# Reshaping a helical minibinder against a putative hydrolase

The target is a putative hydrolase, and the sequence used here may be just one domain of the protein. Its binding site is built mostly from loops, where exposed hydrophobic side chains lie beside polar and charged groups. The starting design was a 71-residue minibinder that laid two helices across this surface.

Target sequence: MFDASLFGRMSADVLVSPSRAAEAGQAESGTPSSSPSALAALPPGRHPLGLSETRDAVLYVPPDLPTDQPVALFVMFHGAGGFPEKVLPHIEPHARQHKFLVLAPHSTFPTWDIVIGGNGPDLERLEQALRIVAQRYRIDAGRVAFAGFSDGASYALSIGVTNGDIASHVIAFSGGFMSIFMQEGQPRVFVAHGLIDEQLPIATSGRANAQKLKAAGYDVEYVEFDGLHIIEPGVVARAIDFFLA

Starting binder: MTKEEMKKKLQKLDQKMHIELQELQDKVLEIFKKEGITPKHPLFKKEVKLYFKEQGKIAKKYFKKMEEVEK

Structure prediction before any mutation:
Amino acid sequence: MFDASLFGRMSADVLVSPSRAAEAGQAESGTPSSSPSALAALPPGRHPLGLSETRDAVLYVPPDLPTDQPVALFVMFHGAGGFPEKVLPHIEPHARQHKFLVLAPHSTFPTWDIVIGGNGPDLERLEQALRIVAQRYRIDAGRVAFAGFSDGASYALSIGVTNGDIASHVIAFSGGFMSIFMQEGQPRVFVAHGLIDEQLPIATSGRANAQKLKAAGYDVEYVEFDGLHIIEPGVVARAIDFFLA
Amino acid sequence: MTKEEMKKKLQKLDQKMHIELQELQDKVLEIFKKEGITPKHPLFKKEVKLYFKEQGKIAKKYFKKMEEVEK
């Protein structure tokens, strides 16, 4: 049995606003552009999305986010045993400076369900979170990053390449195993890894991942840094430049 | 158990899971290379589904262990 969800696929319209989705499905619904299209933008700050009582996704809205144009979205997946508030501080200063949204999903298990072929609850919740964001904001389709650290980077690589028609950029900070099920679109890929990473040795992790992705024809920027298993601030700044270029 | 001890135990289990997943992937990709199983090959979808099932068994084993650590 072939089912697109067995390959880690989300609906291609997940970031299309309700009014644009209604227009795309005009023949089916007959509903004109007067349909409710967007909810009000949220105030600046961190906003739990209400998808779980204990493991909820968080949306960060920077001050002075433009309201008259589509905005960039940076999705940041935490590492094993992590949670949104562990990774948000690494990205929030850049979001404040460059005026983009940051979505930090929460894993349903102690880490991401990277290997279930995309039929696990993490992908379902990610899709729900993205739809909530699209209800309130028009997203720039050319500036959607799936990013993460450690296991979150492995997840970002796996689902980002699989959903490259949604993610324009895939950003891996010290990622490990990739489980790429299908390829869609042409996301640009950023891979960074610490030279002395003892948790995920570089030779079988970031370096190998970058080599495999380049061989598969992706545009990959690969960065090695002098460090262990960490989110390196200079590397983050470089990844943000990559994302916004 | 302290938060730091829990984090270290979860990281160790995660590392072991990734090692097993990488070993499985290396074996499967070597078979694909030797057998000429590319995306256009008639058996590609079947072989990928079998690979996903084996990945799932490994992940399930480690998710159970990780959940025990969090209790």

All structures and binding effects described here were predicted by computer, not measured. Each candidate was made from the running best, initially the starting design, and compared with it. Substitutions always refer to the binder.

## Candidate 1: H18Q

Binder H18, on the first helix, hydrogen-bonded to target D151 and rested against it and target F177. Consider H18Q, which was predicted to leave binding about where it was.

The glutamine gave up those contacts and hydrogen-bonded to the backbone of target F177. One polar interaction may simply have paid for another. The starting design remained the running best.

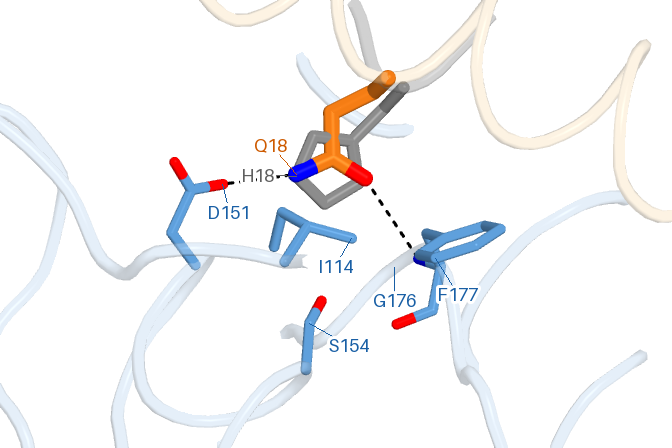
H18Q near target D151, S154 and F177, with the old side chain in gray, the new one in orange and target residues in blue. The close-ups each come from a single predicted structure, whose polar contacts are dashed; some don't hold up in repeat predictions, and the text doesn't count them.

## Candidate 2: Q15N and H18Q

This candidate paired H18Q with Q15N, one helical turn away. Binder Q15 had leaned on target Q199 and hydrogen-bonded to its backbone. When the pair was modeled, the complex was stabilized.

N15 hydrogen-bonded to target Q199 and also touched L200. Binder Q18 lay against target D151 and F177, bonding to S154 and the F177 backbone, while binder D14 gained a hydrogen bond to target T111. Since H18Q alone had been neutral, shortening residue 15 probably helped, perhaps by letting the helix settle more closely. Both substitutions were carried forward.

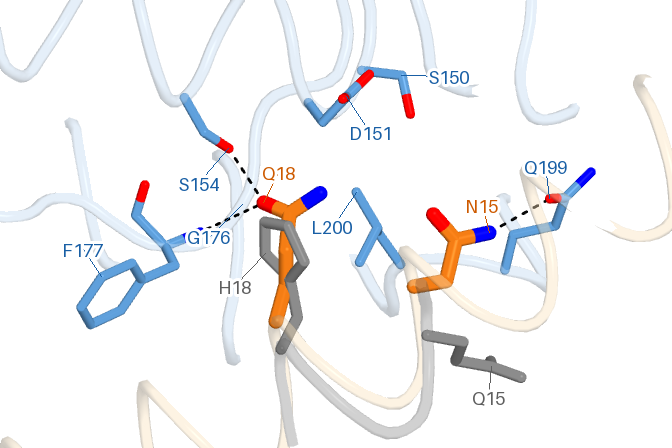
Q15N and H18Q among target D151, S154, F177, Q199 and L200.

## Candidate 3: Q25I and E70Y

Binder Q25, on the first helix, met target F177 and hydrogen-bonded to the M178 backbone. Binder E70, at the end of the second, formed a salt bridge with target R55 and touched P110. In the Q25I/E70Y variant, the predicted hold on the target was much weaker.

No reliable bound arrangement emerged. Isoleucine has no side-chain hydrogen-bonding group and tyrosine lacks the negative charge, so either loss could have been responsible. Neither substitution was kept.

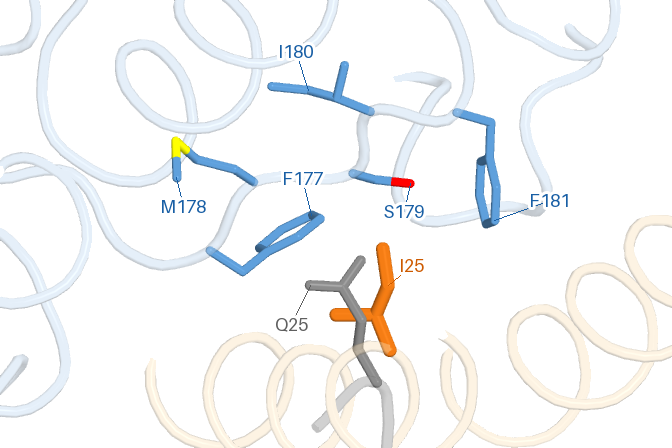
Q25I beside the target loop from F177 to F181.

## Candidate 4: Q18M and Q25K

Binder Q18 bonded to target S154 and the F177 backbone, and binder Q25 to the neighboring M178 backbone. With Q18M and Q25K on the binder, predicted binding fell far below the running best.

The binder's placement was again uncertain. A glutamine amide can both donate and accept hydrogen bonds, whereas methionine is largely nonpolar and lysine is a charged donor. Removing both amides plausibly released the target loop, though their shares could not be separated. The pair was discarded.

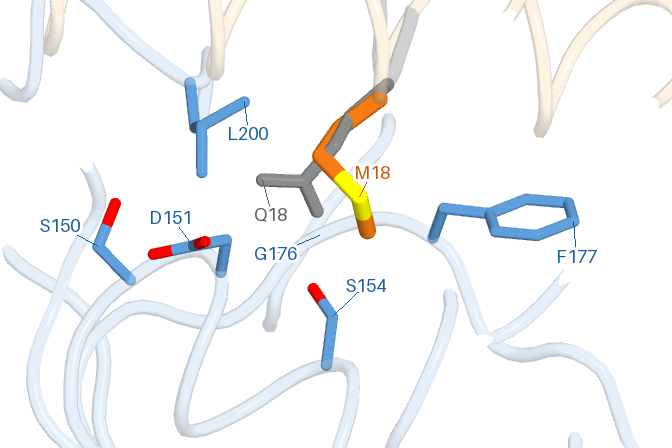
Q18M near target D151, S154 and F177, with the variant overlaid on the earlier design's pose.

## Candidate 5: Q11D and Q55E

Binder Q11, on the first helix, only grazed target A80, F149 and Q199, while binder Q55, on the second, rested on target V115. The modeled interaction between the target and the Q11D/Q55E variant suffered.

The prediction yielded no trustworthy pose. Both substitutions added negative charge, and D11 might have aggravated the existing proximity of binder D14 to target D151, but that explanation was untested. The running best stood.

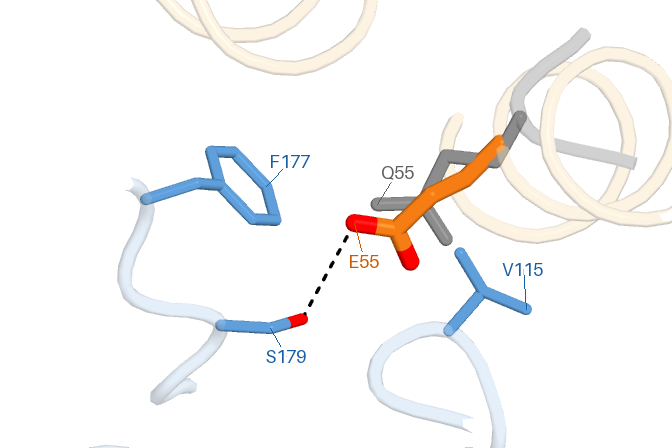
Q55E near target V115, F177 and S179.

## Candidate 6: L10K and D26V

On the first helix, binder L10 contacted target G81 and P110, and binder D26 formed a salt bridge with target K212. Consider L10K with D26V, a combination predicted to worsen binding.

The binder adopted a different pose, in which K10 found no lasting partner and V26 touched target F177. Losing a hydrophobic contact and a salt bridge together may have removed restraints on the helix's position. Both were dropped.

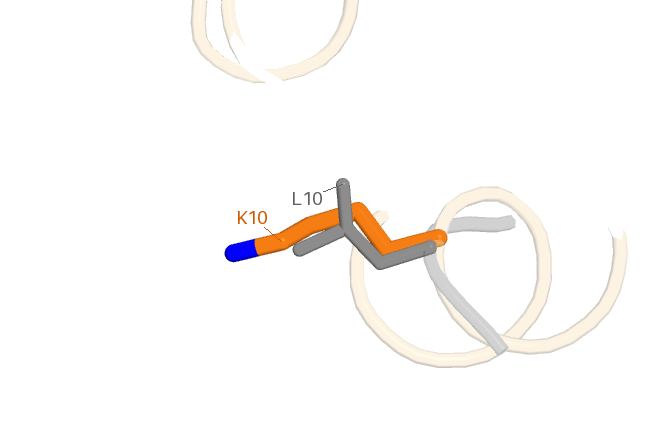
L10K, with the old binder overlaid on the new pose and no target residue near enough to draw.

## Candidate 7: F52Y

Binder F52, on the second helix, nestled against target F7 and F181. When F52Y was modeled, the stability of the complex was essentially unaffected.

Tyrosine retained both aromatic partners and also reached target G117. The shared ring presumably did the work, with the hydroxyl adding little. F52 stayed.

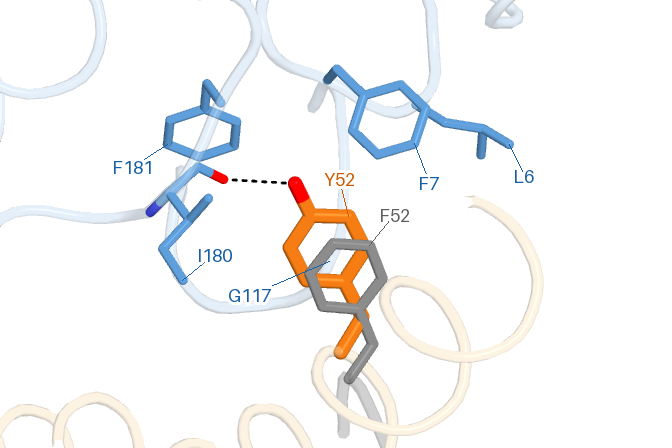
F52Y beside target F7, G117 and F181.

## Candidate 8: E70S

Binder E70 paired with target R55 and lay against P110. In the E70S variant, the binder's hold was predicted to be weaker.

The bound geometry became unreliable. Serine is short and neutral, so it probably could not replace glutamate's reach or charge. This single substitution showed that position 70 mattered in the predictions, and E70 was retained.

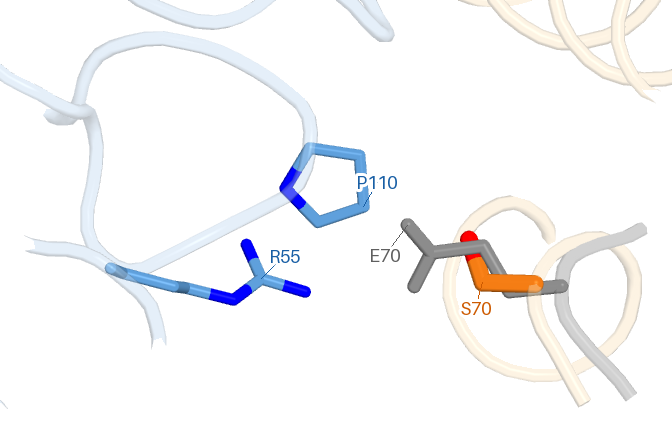
E70S near target R55 and P110.

## Candidate 9: K45R

Binder K45, on the second helix, merely brushed target F2. With K45R on the binder, computed binding was about level with the running best.

Arginine made no persistent target contact. Exchanging one long, positive side chain for another at the interface's edge apparently changed little, and K45 remained.

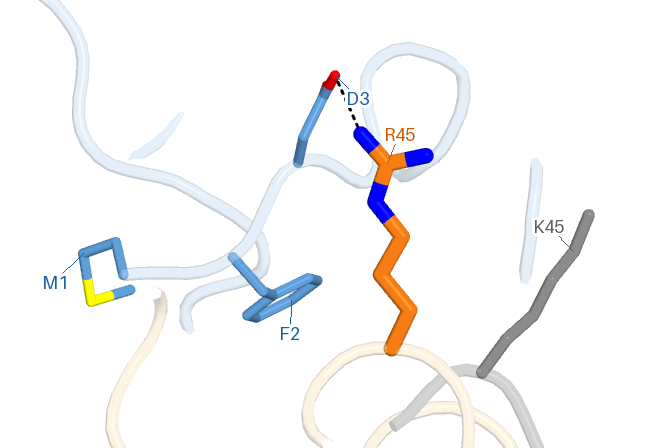
K45R near target M1, F2 and D3.

## Candidate 10: N15A

Binder N15 hydrogen-bonded to target Q199 and touched both it and L200. The predicted interaction between the target and the N15A variant benefited.

Alanine kept only a simple contact with target Q199, so the contacts did not explain the gain. Its small size or strong helix-forming tendency may have offset the lost bond in this setting. This candidate became the running best.

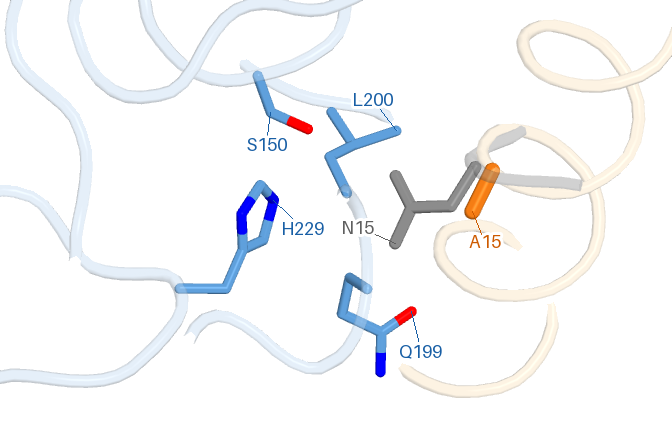
N15A beside target Q199 and L200.

## Candidate 11: Q55H

Binder Q55 still rested against target V115. Consider Q55H, which was expected from modeling to worsen binding.

Histidine turned to target F177 and hydrogen-bonded to S179. Binder Y51 also bonded to target S179, and binder Q18 to target S150. The ring may have suited the space beside target V115 poorly; whatever the cause, additional hydrogen bonds did not ensure a better prediction. Q55H was rejected.

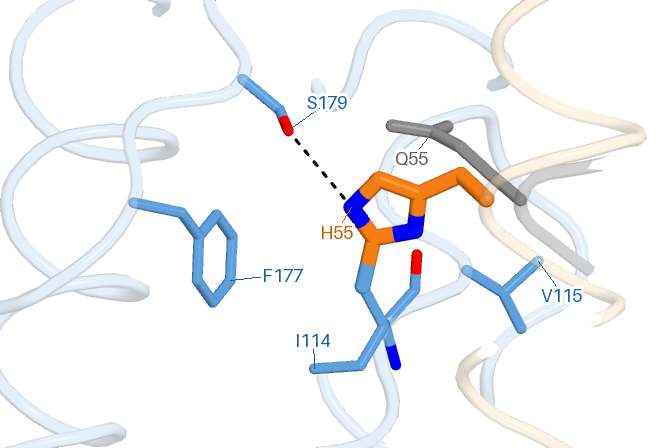
Q55H among target V115, F177 and S179.

## Candidate 12: Q18N and Q55A

Binder Q18 touched target D151, F177 and L200, bonding to S154 and the F177 backbone, while binder Q55 contacted target V115. When Q18N and Q55A were modeled together, the complex was strongly destabilized.

N18 kept the backbone bond and target L200, but lost the S154 bond and its packing against D151 and F177. A55 still touched target V115. Asparagine's shorter reach was a plausible cause, although Q55A could have contributed. Neither was adopted.

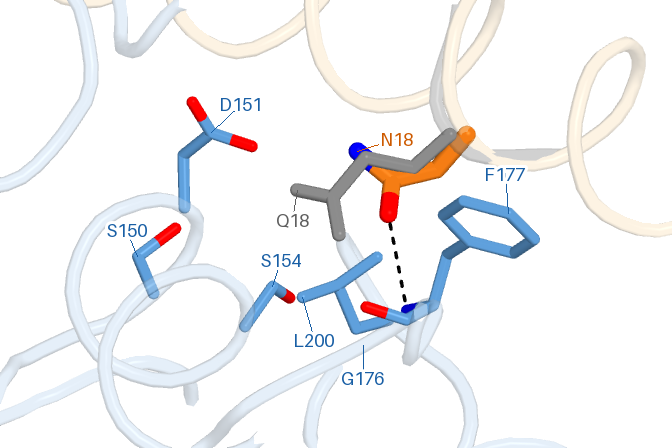
Q18N near target D151, S154, F177 and L200.

## Candidate 13: F44Y and Q55E

On the second helix, binder F44 contacted target F2, and binder Q55 lay on target V115. In the F44Y/Q55E variant, the predicted hold on the target was stronger.

Y44 lightly touched target F181, and E55 kept V115. Elsewhere, binder Q11, Q18 and L29 gained contacts with target A80, I114 and I180, respectively, suggesting a broader adjustment of fit. Neither substitution could be credited alone, but Q55E was evidently acceptable here, casting more suspicion on Q11D in candidate 5. Both entered the running best.

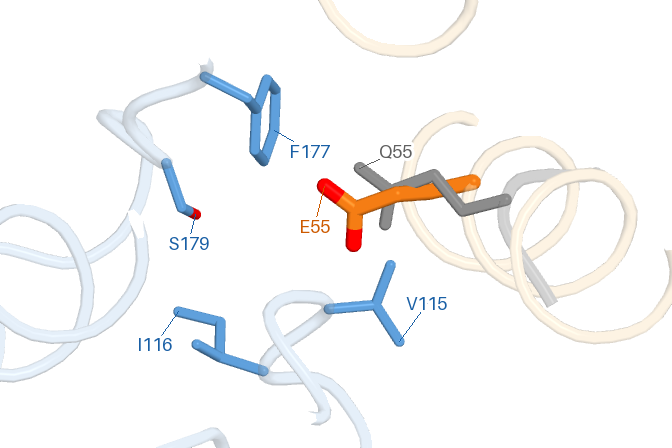
Q55E beside target V115, I116, F177 and S179.

## Candidate 14: A15N and Y51V

Binder A15 now made only glancing contact with target Q199 and L200, while binder Y51, on the second helix, leaned on target F181. With A15N and Y51V on the binder, predicted binding rose above the running best.

N15 recovered its hydrogen bond to target Q199. V51 kept target F181, and binder Y44 now sat firmly against that ring, perhaps because valine left more room. Since alanine had earlier beaten asparagine, either Y51V supplied the gain or the preference at position 15 depended on context. Both were carried forward.

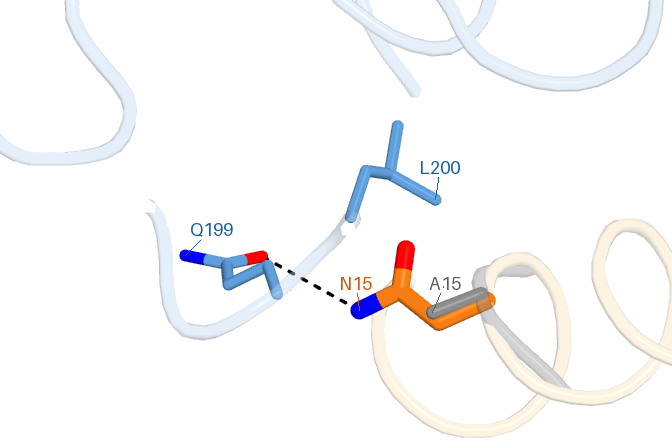
A15N beside target Q199 and L200.

## Candidate 15: L21M and V48L

Binder L21, on the first helix, touched target V115 and F177. Binder V48, on the second, fitted against target F7, F181 and M182. The computed interaction with the L21M/V48L variant suffered.

M21 lost target V115, and L48 lost target F7. Despite some new contacts elsewhere, binder Y44 and F52 left target F181, and binder Q25 lost its backbone bond. The longer side chains may have disturbed a close fit, even though both were hydrophobic. The pair was set aside.

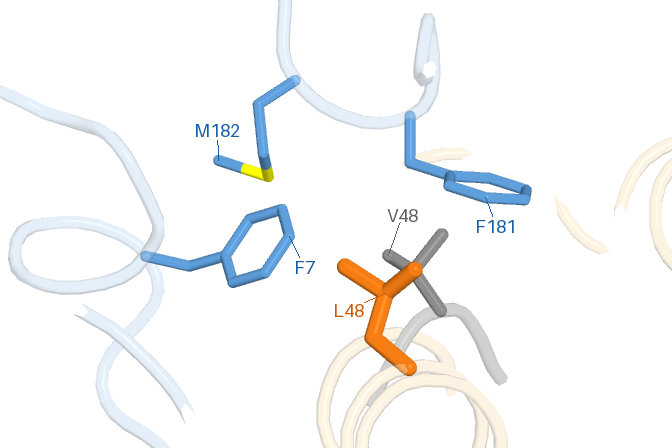
V48L among target F7, F181 and M182.

## Candidate 16: K45I

Binder K45 lay against target F2. Consider K45I, which was predicted to leave binding roughly unchanged.

Isoleucine contacted target F2, F7 and M182, but binder Y44 lost target F181. The gain and loss may have canceled, and the running best was retained.

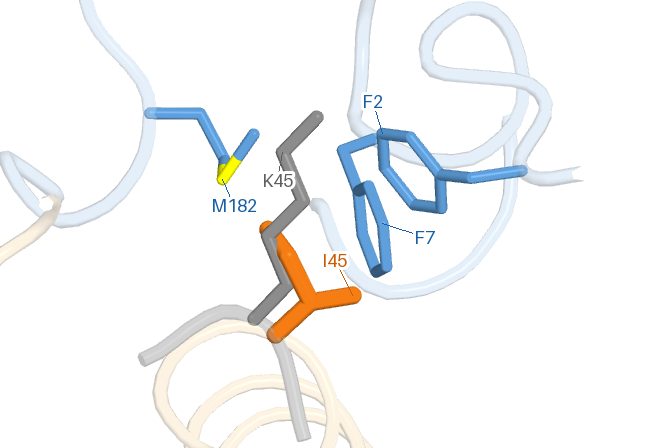
K45I beside target F2, F7 and M182.

## What the predictions favored

Candidate 14 was the best design overall, carrying Q15N, H18Q, F44Y, Y51V and Q55E relative to the start. Its predicted binding was far better than the starting design's, and its interface was modeled with confidence.

Final binder: MTKEEMKKKLQKLDNKMQIELQELQDKVLEIFKKEGITPKHPLYKKEVKLVFKEEGKIAKKYFKKMEEVEK

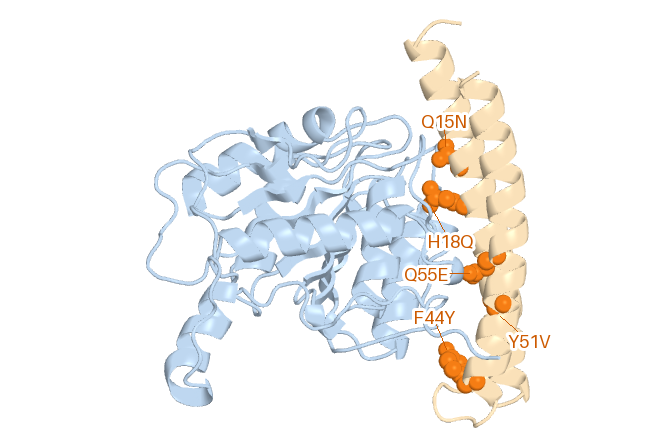
The final complex, with the target in pale blue, the binder in pale orange and side chains that differ from the start as orange spheres.

The predictions favored a binder that surrounded target F181 with closely fitted nonpolar side chains. Binder V28, L29, F32, Y44, V48, V51 and F52 all contributed, with Y44 also bonding to the F181 backbone. Binder L21 bridged target V115 and F177, while binder L10, F63 and M66 covered the target's F109 to T111 loop. Either phenylalanine or tyrosine suited position 52, but lengthening residues 21 and 48 together was unfavorable.

Polar target groups called for partners with suitable reach. Glutamines at binder positions 18 and 25 bonded to target S154 and the backbone of F177 and M178, and every candidate replacing either glutamine fared far worse, always alongside another substitution. Position 15 did well with compact asparagine or alanine. Position 55 accepted glutamine or glutamate but not histidine, and position 45 was permissive.

Finally, the predictions favored keeping binder E70 opposite target R55 and, less certainly, binder D26 opposite target K212. The changes to avoid were those that removed these salt bridges, stripped the glutamine anchors or crowded the hydrophobic patch, with an acid at binder position 11 also suspect.